# Editing a minibinder against a DUF5626 family protein

The target is a DUF5626 family protein from Collinsella aerofaciens.

Target sequence: MIWDSYYNNASGTWTIYYNSPFIYREFKIKIANSLITSAWGQNYTTIGCTVTNESFIWNSKQATYRLNYESMGMTSGIAVLQATMEGSTLHTYAN

Starting binder sequence: MSIEEMDRIARALSPELRRRYEERQLRRTRGKPTYASPSGRGFEEWFRDLDEIMREILRERYGL

Modelled complex:
Amino acid sequence: MIWDSYYNNASGTWTIYYNSPFIYREFKIKIANSLITSAWGQNYTTIGCTVTNESFIWNSKQATYRLNYESMGMTSGIAVLQATMEGSTLHTYAN
Amino acid sequence: MSIEEMDRIARALSPELRRRYEERQLRRTRGKPTYASPSGRGFEEWFRDLDEIMREILRERYGL
Repeated sequence: MIWDSYYNNASGTWTIYYNSPFIYREFKIKIANSLITSAWGQNYTTIGCTVTNESFIWNSKQATYRLNYESMGMTSGIAVLQATMEGSTLHTYAN
Repeated sequence: MSIEEMDRIARALSPELRRRYEERQLRRTRGKPTYASPSGRGFEEWFRDLDEIMREILRERYGL
């Protein structure tokens, strides 16, 4: 399932996060002049699953926090948390 | 309850109880999309919901 949110005229410091079962994820961005000027603070907390790989990549238009995880030792998946600037609108995405 | 304690409980859940937990967690968040907030309080919200659901499951399953 795909989750999207939109925030018009976004500026300043924002915490981007998603409250999914067993995996909490967040990172911070600073937005100025409709651009991401910095991104930091990526972190996660898991209950009952294990993160096997973590990546955080950003530029002035988009920040993407990606976690590969294993649940119960048998099932693997990819959790993505993303912030994208679309004009002055902050678009957040999570799965 | 602590994160460490919750992790131990979550890992001990049967597949059935784990599925029930996941369904309750999703329902509690009301299927809300990704959040962005200047306040940064998302973790506290997640933790509270998790604690409440774990306590409900333990009460139902083990009478605690």

All structures and binding effects here come from computation, not measurement.

## Candidate 1

Q25→Y, in helix 2, versus the starting design: predicted binding is far better. Glutamine contacts only target P21, while tyrosine lies across target N19, S20 and P21, where a strand runs into a loop. Binder Y21 also gains contact with target P21 and a hydrogen bond to its backbone, though binder M6 loses target I47 and binder W46 loses target F22. The broad ring probably covers this turn more fully. This becomes the working design.

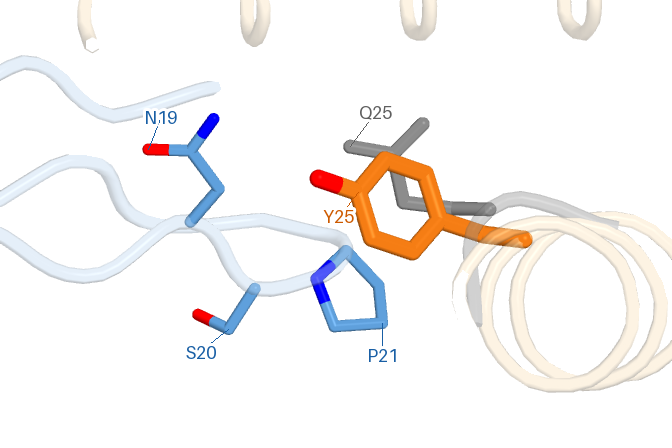
Q25→Y beside target N19, S20 and P21, with the old side chain gray, the new one orange and target residues blue. Only one of the repeated predictions is pictured each time, with dashes for its possible hydrogen bonds; the text counts only contacts that most of the models share.

## Candidate 2

Judged against the working design, E22→A with Y35→H improves predicted binding. In helix 2, alanine keeps glutamate's contacts with target P21 and F22, and may suit that nonpolar pair better than a charge does. In the binder's loop, histidine stays against target Y17 but loses the backbone-to-backbone hydrogen bond. Neither edit can be credited alone, and both carry forward.

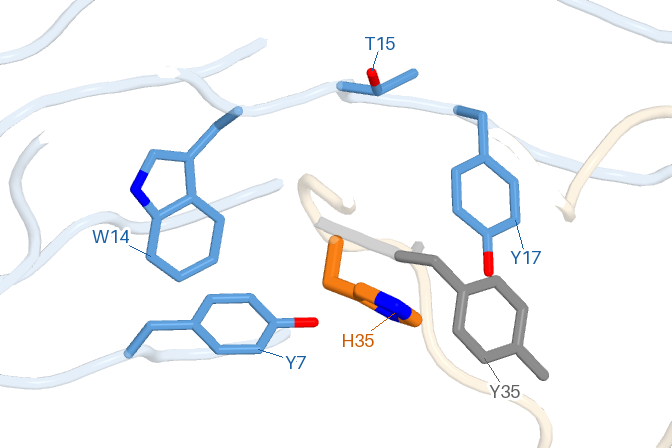
Y35→H with target Y7, W14, T15 and Y17.

## Candidate 3

The variant with A22→E and R55→E is a weaker predicted binder than the working design. Binder position 22 still meets target P21 and F22, and position 55, in helix 3, has no lasting target contact either way. The result fits a cost for charge beside those rings, but the charge reversal at 55 could also matter. Both edits are dropped.

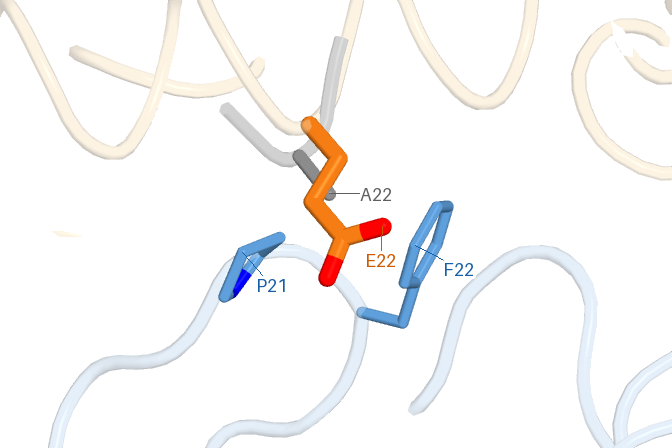
A22→E with target P21 and F22.

## Candidate 4

R18→E and Y21→F, both in helix 2, versus the working design: predicted binding is far worse. Phenylalanine still rests on target P21 and F22 but lacks the hydroxyl that bonds to the P21 backbone. Binder position 18 reverses charge and continues only to graze the target around F22 and M72. Either the lost bond or the new charge could be responsible, and neither edit stays.

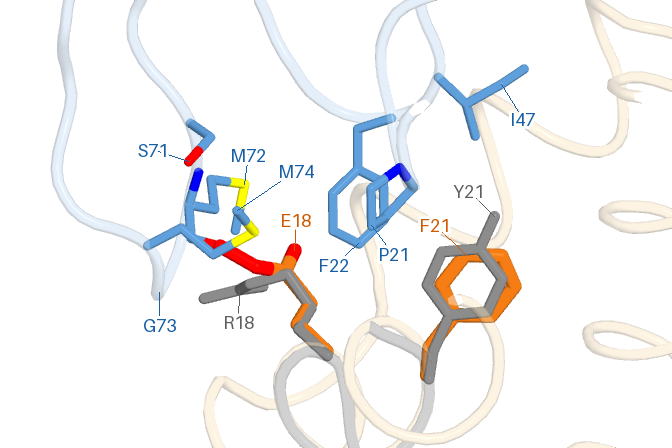
Y21→F and R18→E with target P21, F22, I47 and S71 through M74.

## Candidate 5

Together, R18→I, A36→N and G42→S greatly diminish predicted binding relative to the working design. Isoleucine settles against target F22, and asparagine keeps the loop's contact with target W14. In helix 3, serine retains the backbone bond to target N19, meets target Y17 and Y24, and hydrogen-bonds to Y24. However, the backbones of binder S37 and F43 lose their bonds to target T15 and Y24, respectively. A side chain at 42 may crowd this close approach. The edits are discarded.

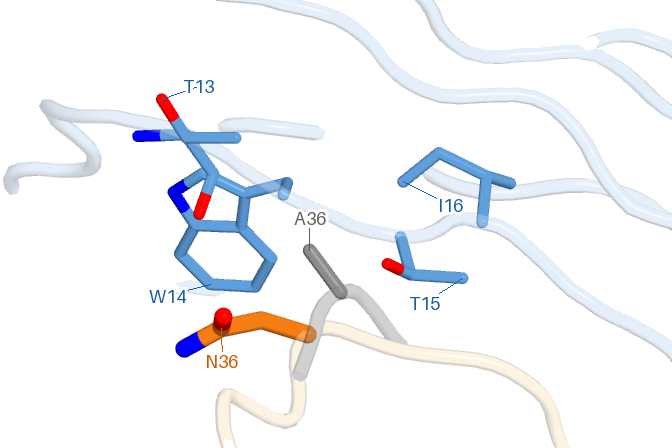
A36→N with target T13, W14, T15 and I16.

## Candidate 6

The R11→K and K32→E variant, set against the working design, is predicted to bind more weakly. In helix 1, lysine keeps contact with target G48 and M72 but loses arginine's hydrogen bonds to target T50 and the C49 backbone. Arginine's forked tip probably bridges them better. Loop position 32 remains peripheral near target W3, and binder R18 gains contact with target F22. The lost bonds are the likelier cause, and neither edit is kept.

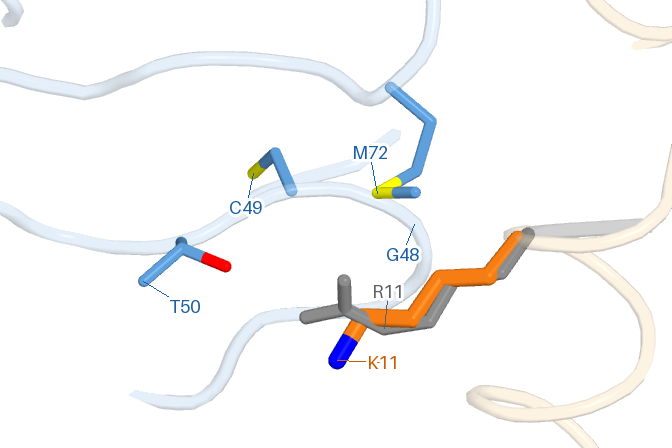
R11→K with target G48, C49, T50 and M72.

## Candidate 7

L26→F, G42→L and L50→F versus the working design: modelled binding is far worse. The phenylalanines preserve existing contacts, with target M1 and P21 from helix 2 and target I47 from helix 3. Leucine at 42 loses the backbone bond to target N19, and binder F43 loses its bond to target Y24. Binder Y25 and W46 gain contacts while A10 and A22 lose some, suggesting that the added bulk shifts the helices. All three are dropped.

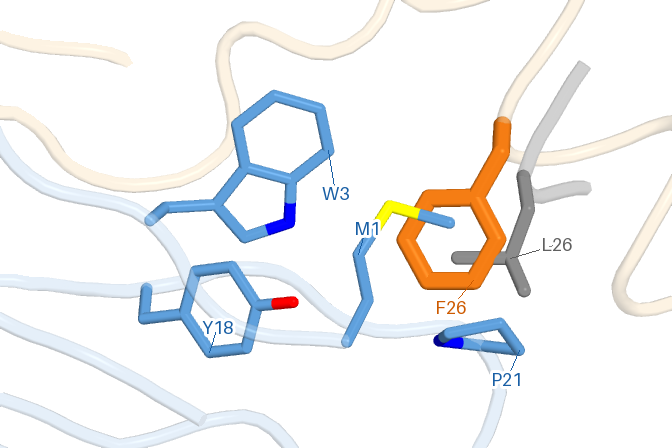
L26→F with target M1, W3, Y18 and P21.

## Candidate 8

Judged against the working design, F43→Y with L50→P diminishes predicted binding. Tyrosine keeps the contacts with target Y24 and T45, and proline still meets target I47, although it may distort helix 3. The binder's loop also shifts: H35 leaves target Y17 for W3 and S5, and binder T34 loses its bond to target Y7. The cause is unresolved, and the working design stands.

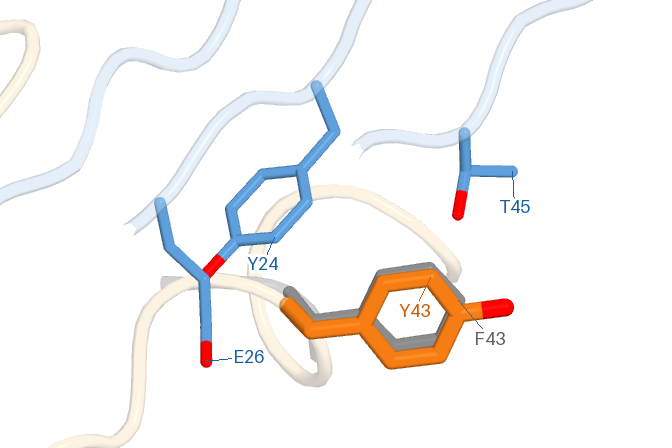
F43→Y with target Y24, E26 and T45.

## Candidate 9

The D7→E variant is a weaker predicted binder than the working design. Glutamate in helix 1 still contacts target I47 and bonds to the G48 backbone. One turn away, however, binder R11 loses target G48 and its hydrogen bonds to target C49 and T50. The longer acid seems to displace the arginine, and new contacts from binder I3, M6 and W46 to target I47 do not compensate. Aspartate stays.

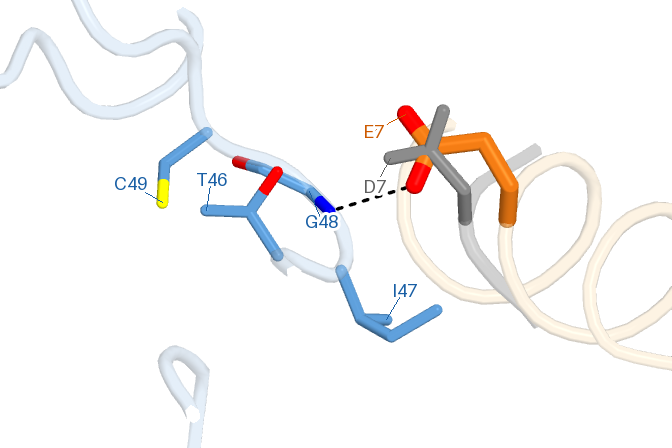
D7→E with target T46, I47, G48 and C49.

## Candidate 10

K32→T, T34→E and E45→H versus the working design: predicted binding is about equal. Binder positions 32 and 45, in the loop and helix 3, have little target contact before or after. Position 34 leaves target A94 and moves its backbone bond from target Y7 to Y17, while binder H35 gains target W3, Y18 and T92. The loop apparently trades one arrangement for a comparable one. Nothing carries forward.

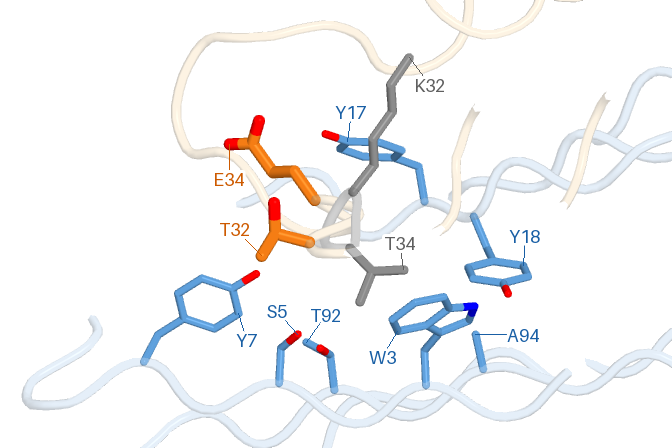
T34→E and K32→T with target W3, S5, Y7, Y17, Y18, T92 and A94.

## Candidate 11

Relative to the working design, L26→E leaves predicted binding essentially unchanged. Glutamate meets target M1 and P21 as leucine does, perhaps using its methylene groups while the charge faces solvent. Leucine stays.

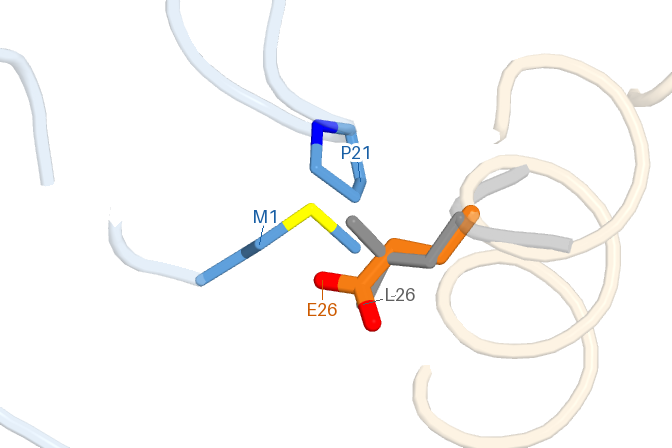
L26→E with target M1 and P21.

## Candidate 12

The variant with A10→M, A36→V and L50→V is a stronger predicted binder than the working design. In helix 1, methionine reaches beyond target I47 to F22 and G48. In the loop, valine adds target Y7 and I16 to the W14 contact. Valine at 50 keeps target I47, which binder W46 now also meets. Fuller nonpolar packing is a plausible reason, though no edit is isolated. All three enter the working design.

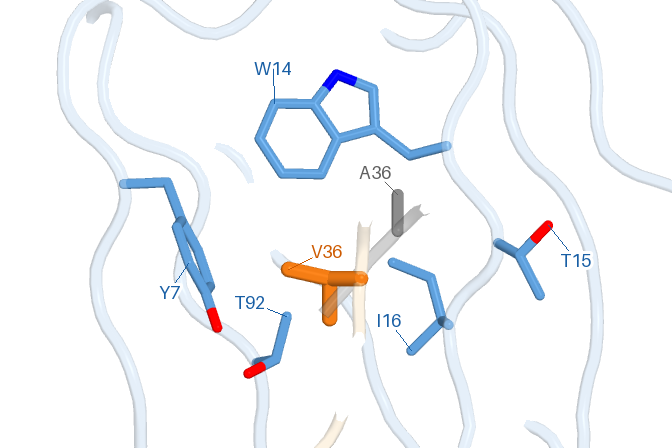
A36→V with target Y7, W14, T15, I16 and T92.

## Candidate 13

S37→Y, in the loop, versus the working design: predicted binding is about the same. Tyrosine gains contact with target W14 but gives up the backbone pairing with target T15. Binder T34 and H35 lose packing against target Y17, and contact with target Y7 passes from binder V36 to H35. Gains and losses appear to cancel, and serine stays.

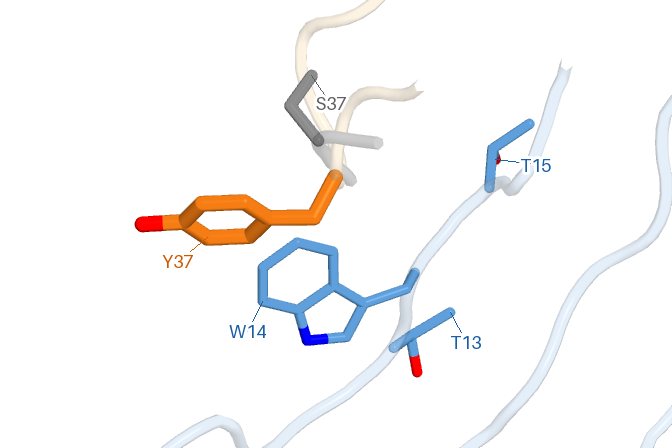
S37→Y with target T13, W14 and T15.

## Candidate 14

Judged against the working design, M10→A, V36→A and V50→I bring no clear change in predicted binding. Position 10 loses target F22 and G48, position 36 loses target I16, and isoleucine keeps target I47. The contacts do not explain why these losses cost so little. With both alanines restored, the result hints that a β-branched residue at 50 contributes to candidate 12's gain. The working design stands.

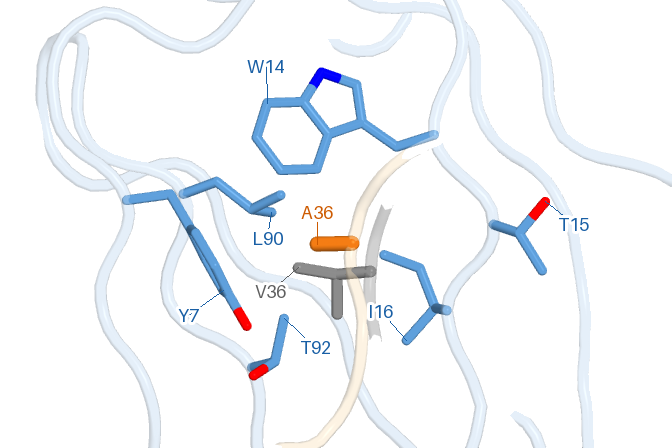
V36→A with target Y7, W14, T15, I16, L90 and T92.

## Candidate 15

The D7→S, Y25→T and P33→W variant is predicted to bind far more weakly than the working design. Serine keeps the bond to target G48 but loses I47, and binder R11 again loses its bonds to target C49 and T50. Threonine reaches target P21 but not N19 or S20. Tryptophan in the loop lies against target W3 and Y18, apparently without offsetting those losses. None is kept.

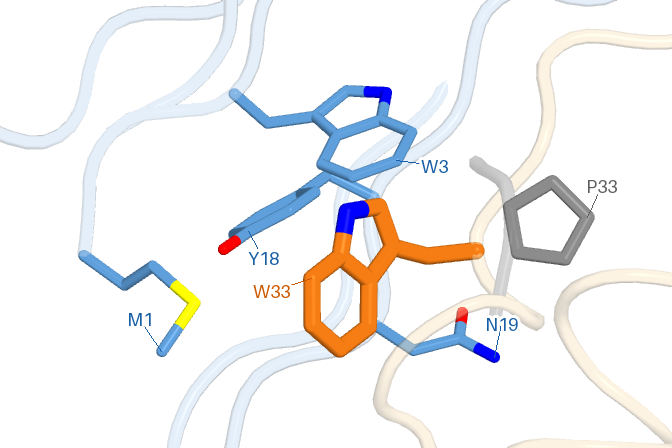
P33→W with target M1, W3, Y18 and N19.

## Candidate 16

D7→F, P33→D and G42→L versus the working design: computed binding is far worse. Phenylalanine spreads over target T46 through C49 without the bond to G48, and binder R11 loses its hydrogen bonds too. Aspartate only brushes target W3 and S5. Leucine exchanges the backbone bond to target N19 for contact with target T15, Y17 and Y24. Extra surface seems a poor substitute for these polar links, and the edits are dropped.

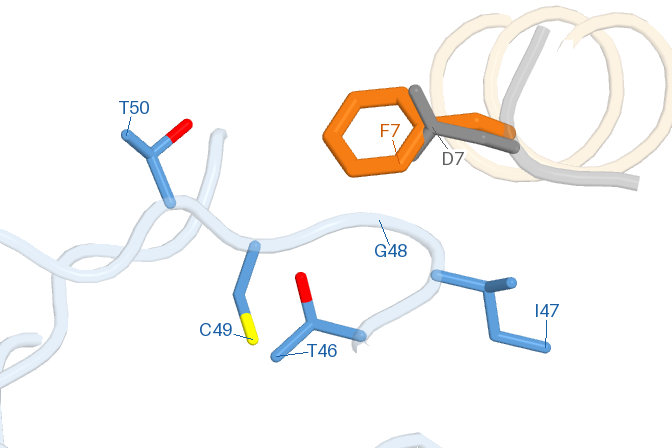
D7→F with target T46 through T50.

## Candidate 17

Compared with the working design, T34→S makes little difference to predicted binding. Threonine, which by now sits against target W3, Y17 and Y18, gives way to a serine that loses only Y17. The methyl group looks dispensable, but the edit is not adopted.

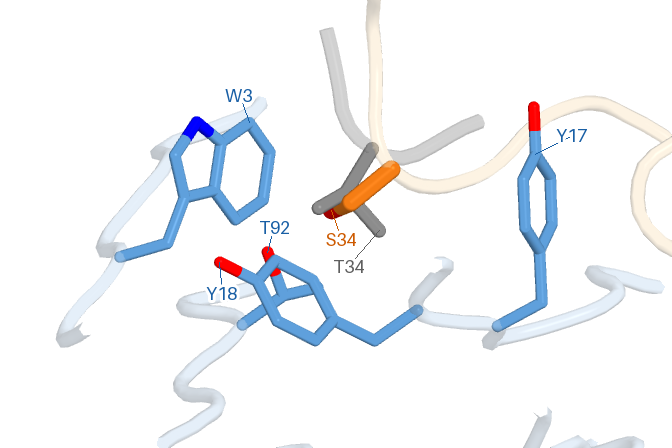
T34→S with target W3, Y17, Y18 and T92.

## Candidate 18

The P33→V variant is expected to bind about as well as the working design. Proline skims target W3, and valine only skims W3 and Y17, suggesting that this loop position does not need proline's rigidity. The working design is unchanged.

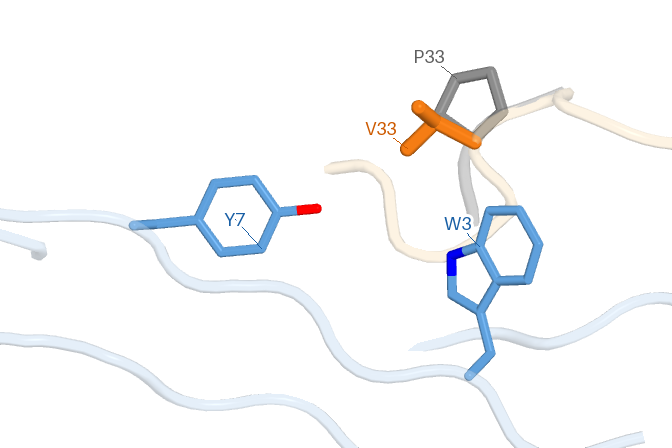
P33→V with target W3 and Y7.

## Candidate 19

Y25→W, P33→I and G42→L versus the working design: predicted binding is far worse. Tryptophan covers target N19, S20 and P21 as tyrosine does, and isoleucine meets target Y18. Leucine again sits against target T15, Y17 and Y24 and loses the bond to N19, while binder T34 loses target W3 and binder V36 loses target I16. Crowding at 42 is the leading suspect, given the earlier candidates. The edits are discarded.

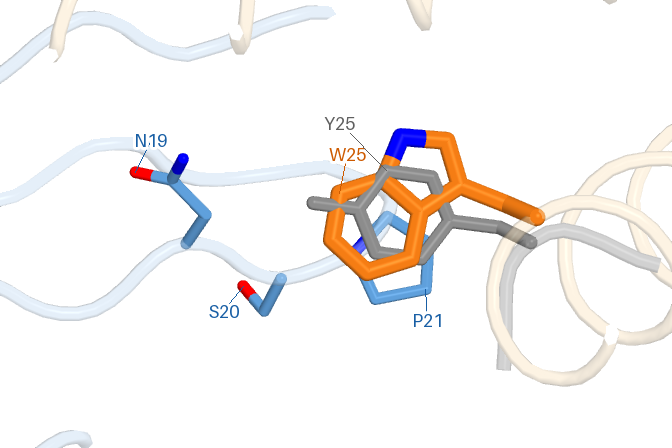
Y25→W with target N19, S20 and P21.

## Final design

Candidate 12 is the best overall, carrying A10→M, E22→A, Q25→Y, Y35→H, A36→V and L50→V. Its predicted binding is far better than the starting design's, and its interface is modelled with confidence.

Final sequence: MSIEEMDRIMRALSPELRRRYAERYLRRTRGKPTHVSPSGRGFEEWFRDVDEIMREILRERYGL

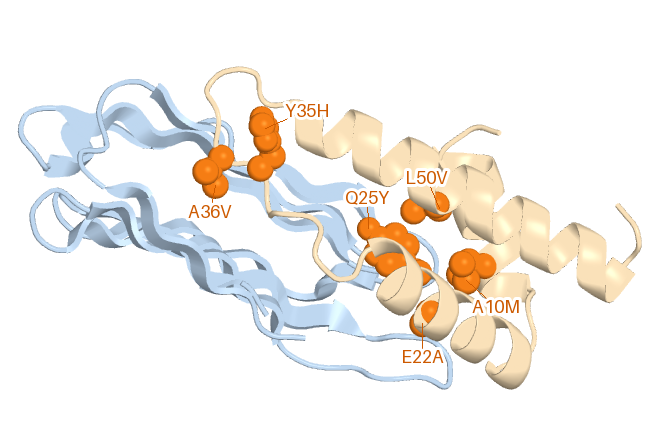
The final complex, with the target pale blue, the binder pale orange and side chains that differ from the start as orange spheres.

## What the predictions favor

At the target's N19 to F22 turn, the predictions favor tyrosine at binder position 25, the only gain traced to a single edit. Binder Y21, with its hydroxyl, and a small, uncharged A22 also appear preferred, on evidence from paired edits.

Along target I47 to T50, they favor binder D7 and R11 together. Every replacement tried at either position loses the hydrogen bonds to target C49 and T50 and comes with weaker predicted binding, even glutamate for aspartate or lysine for arginine.

In helix 3, binder F43 and W46 cover target Y24 and T45, although W46 is never varied. Valine or isoleucine suits binder position 50 against target I47, whereas candidates with proline or phenylalanine there fare worse. Glycine is favored at 42: every candidate with serine or leucine there has far weaker predicted binding, though each carries other edits.

Binder positions 10 and 36 accept alanine or the larger nonpolar methionine and valine, respectively, and positions 26, 33, 34 and 37 tolerate the single edits tried. Above all, the predictions argue against adding bulk at the expense of the hydrogen bonds around binder positions 7, 11, 42 and 43.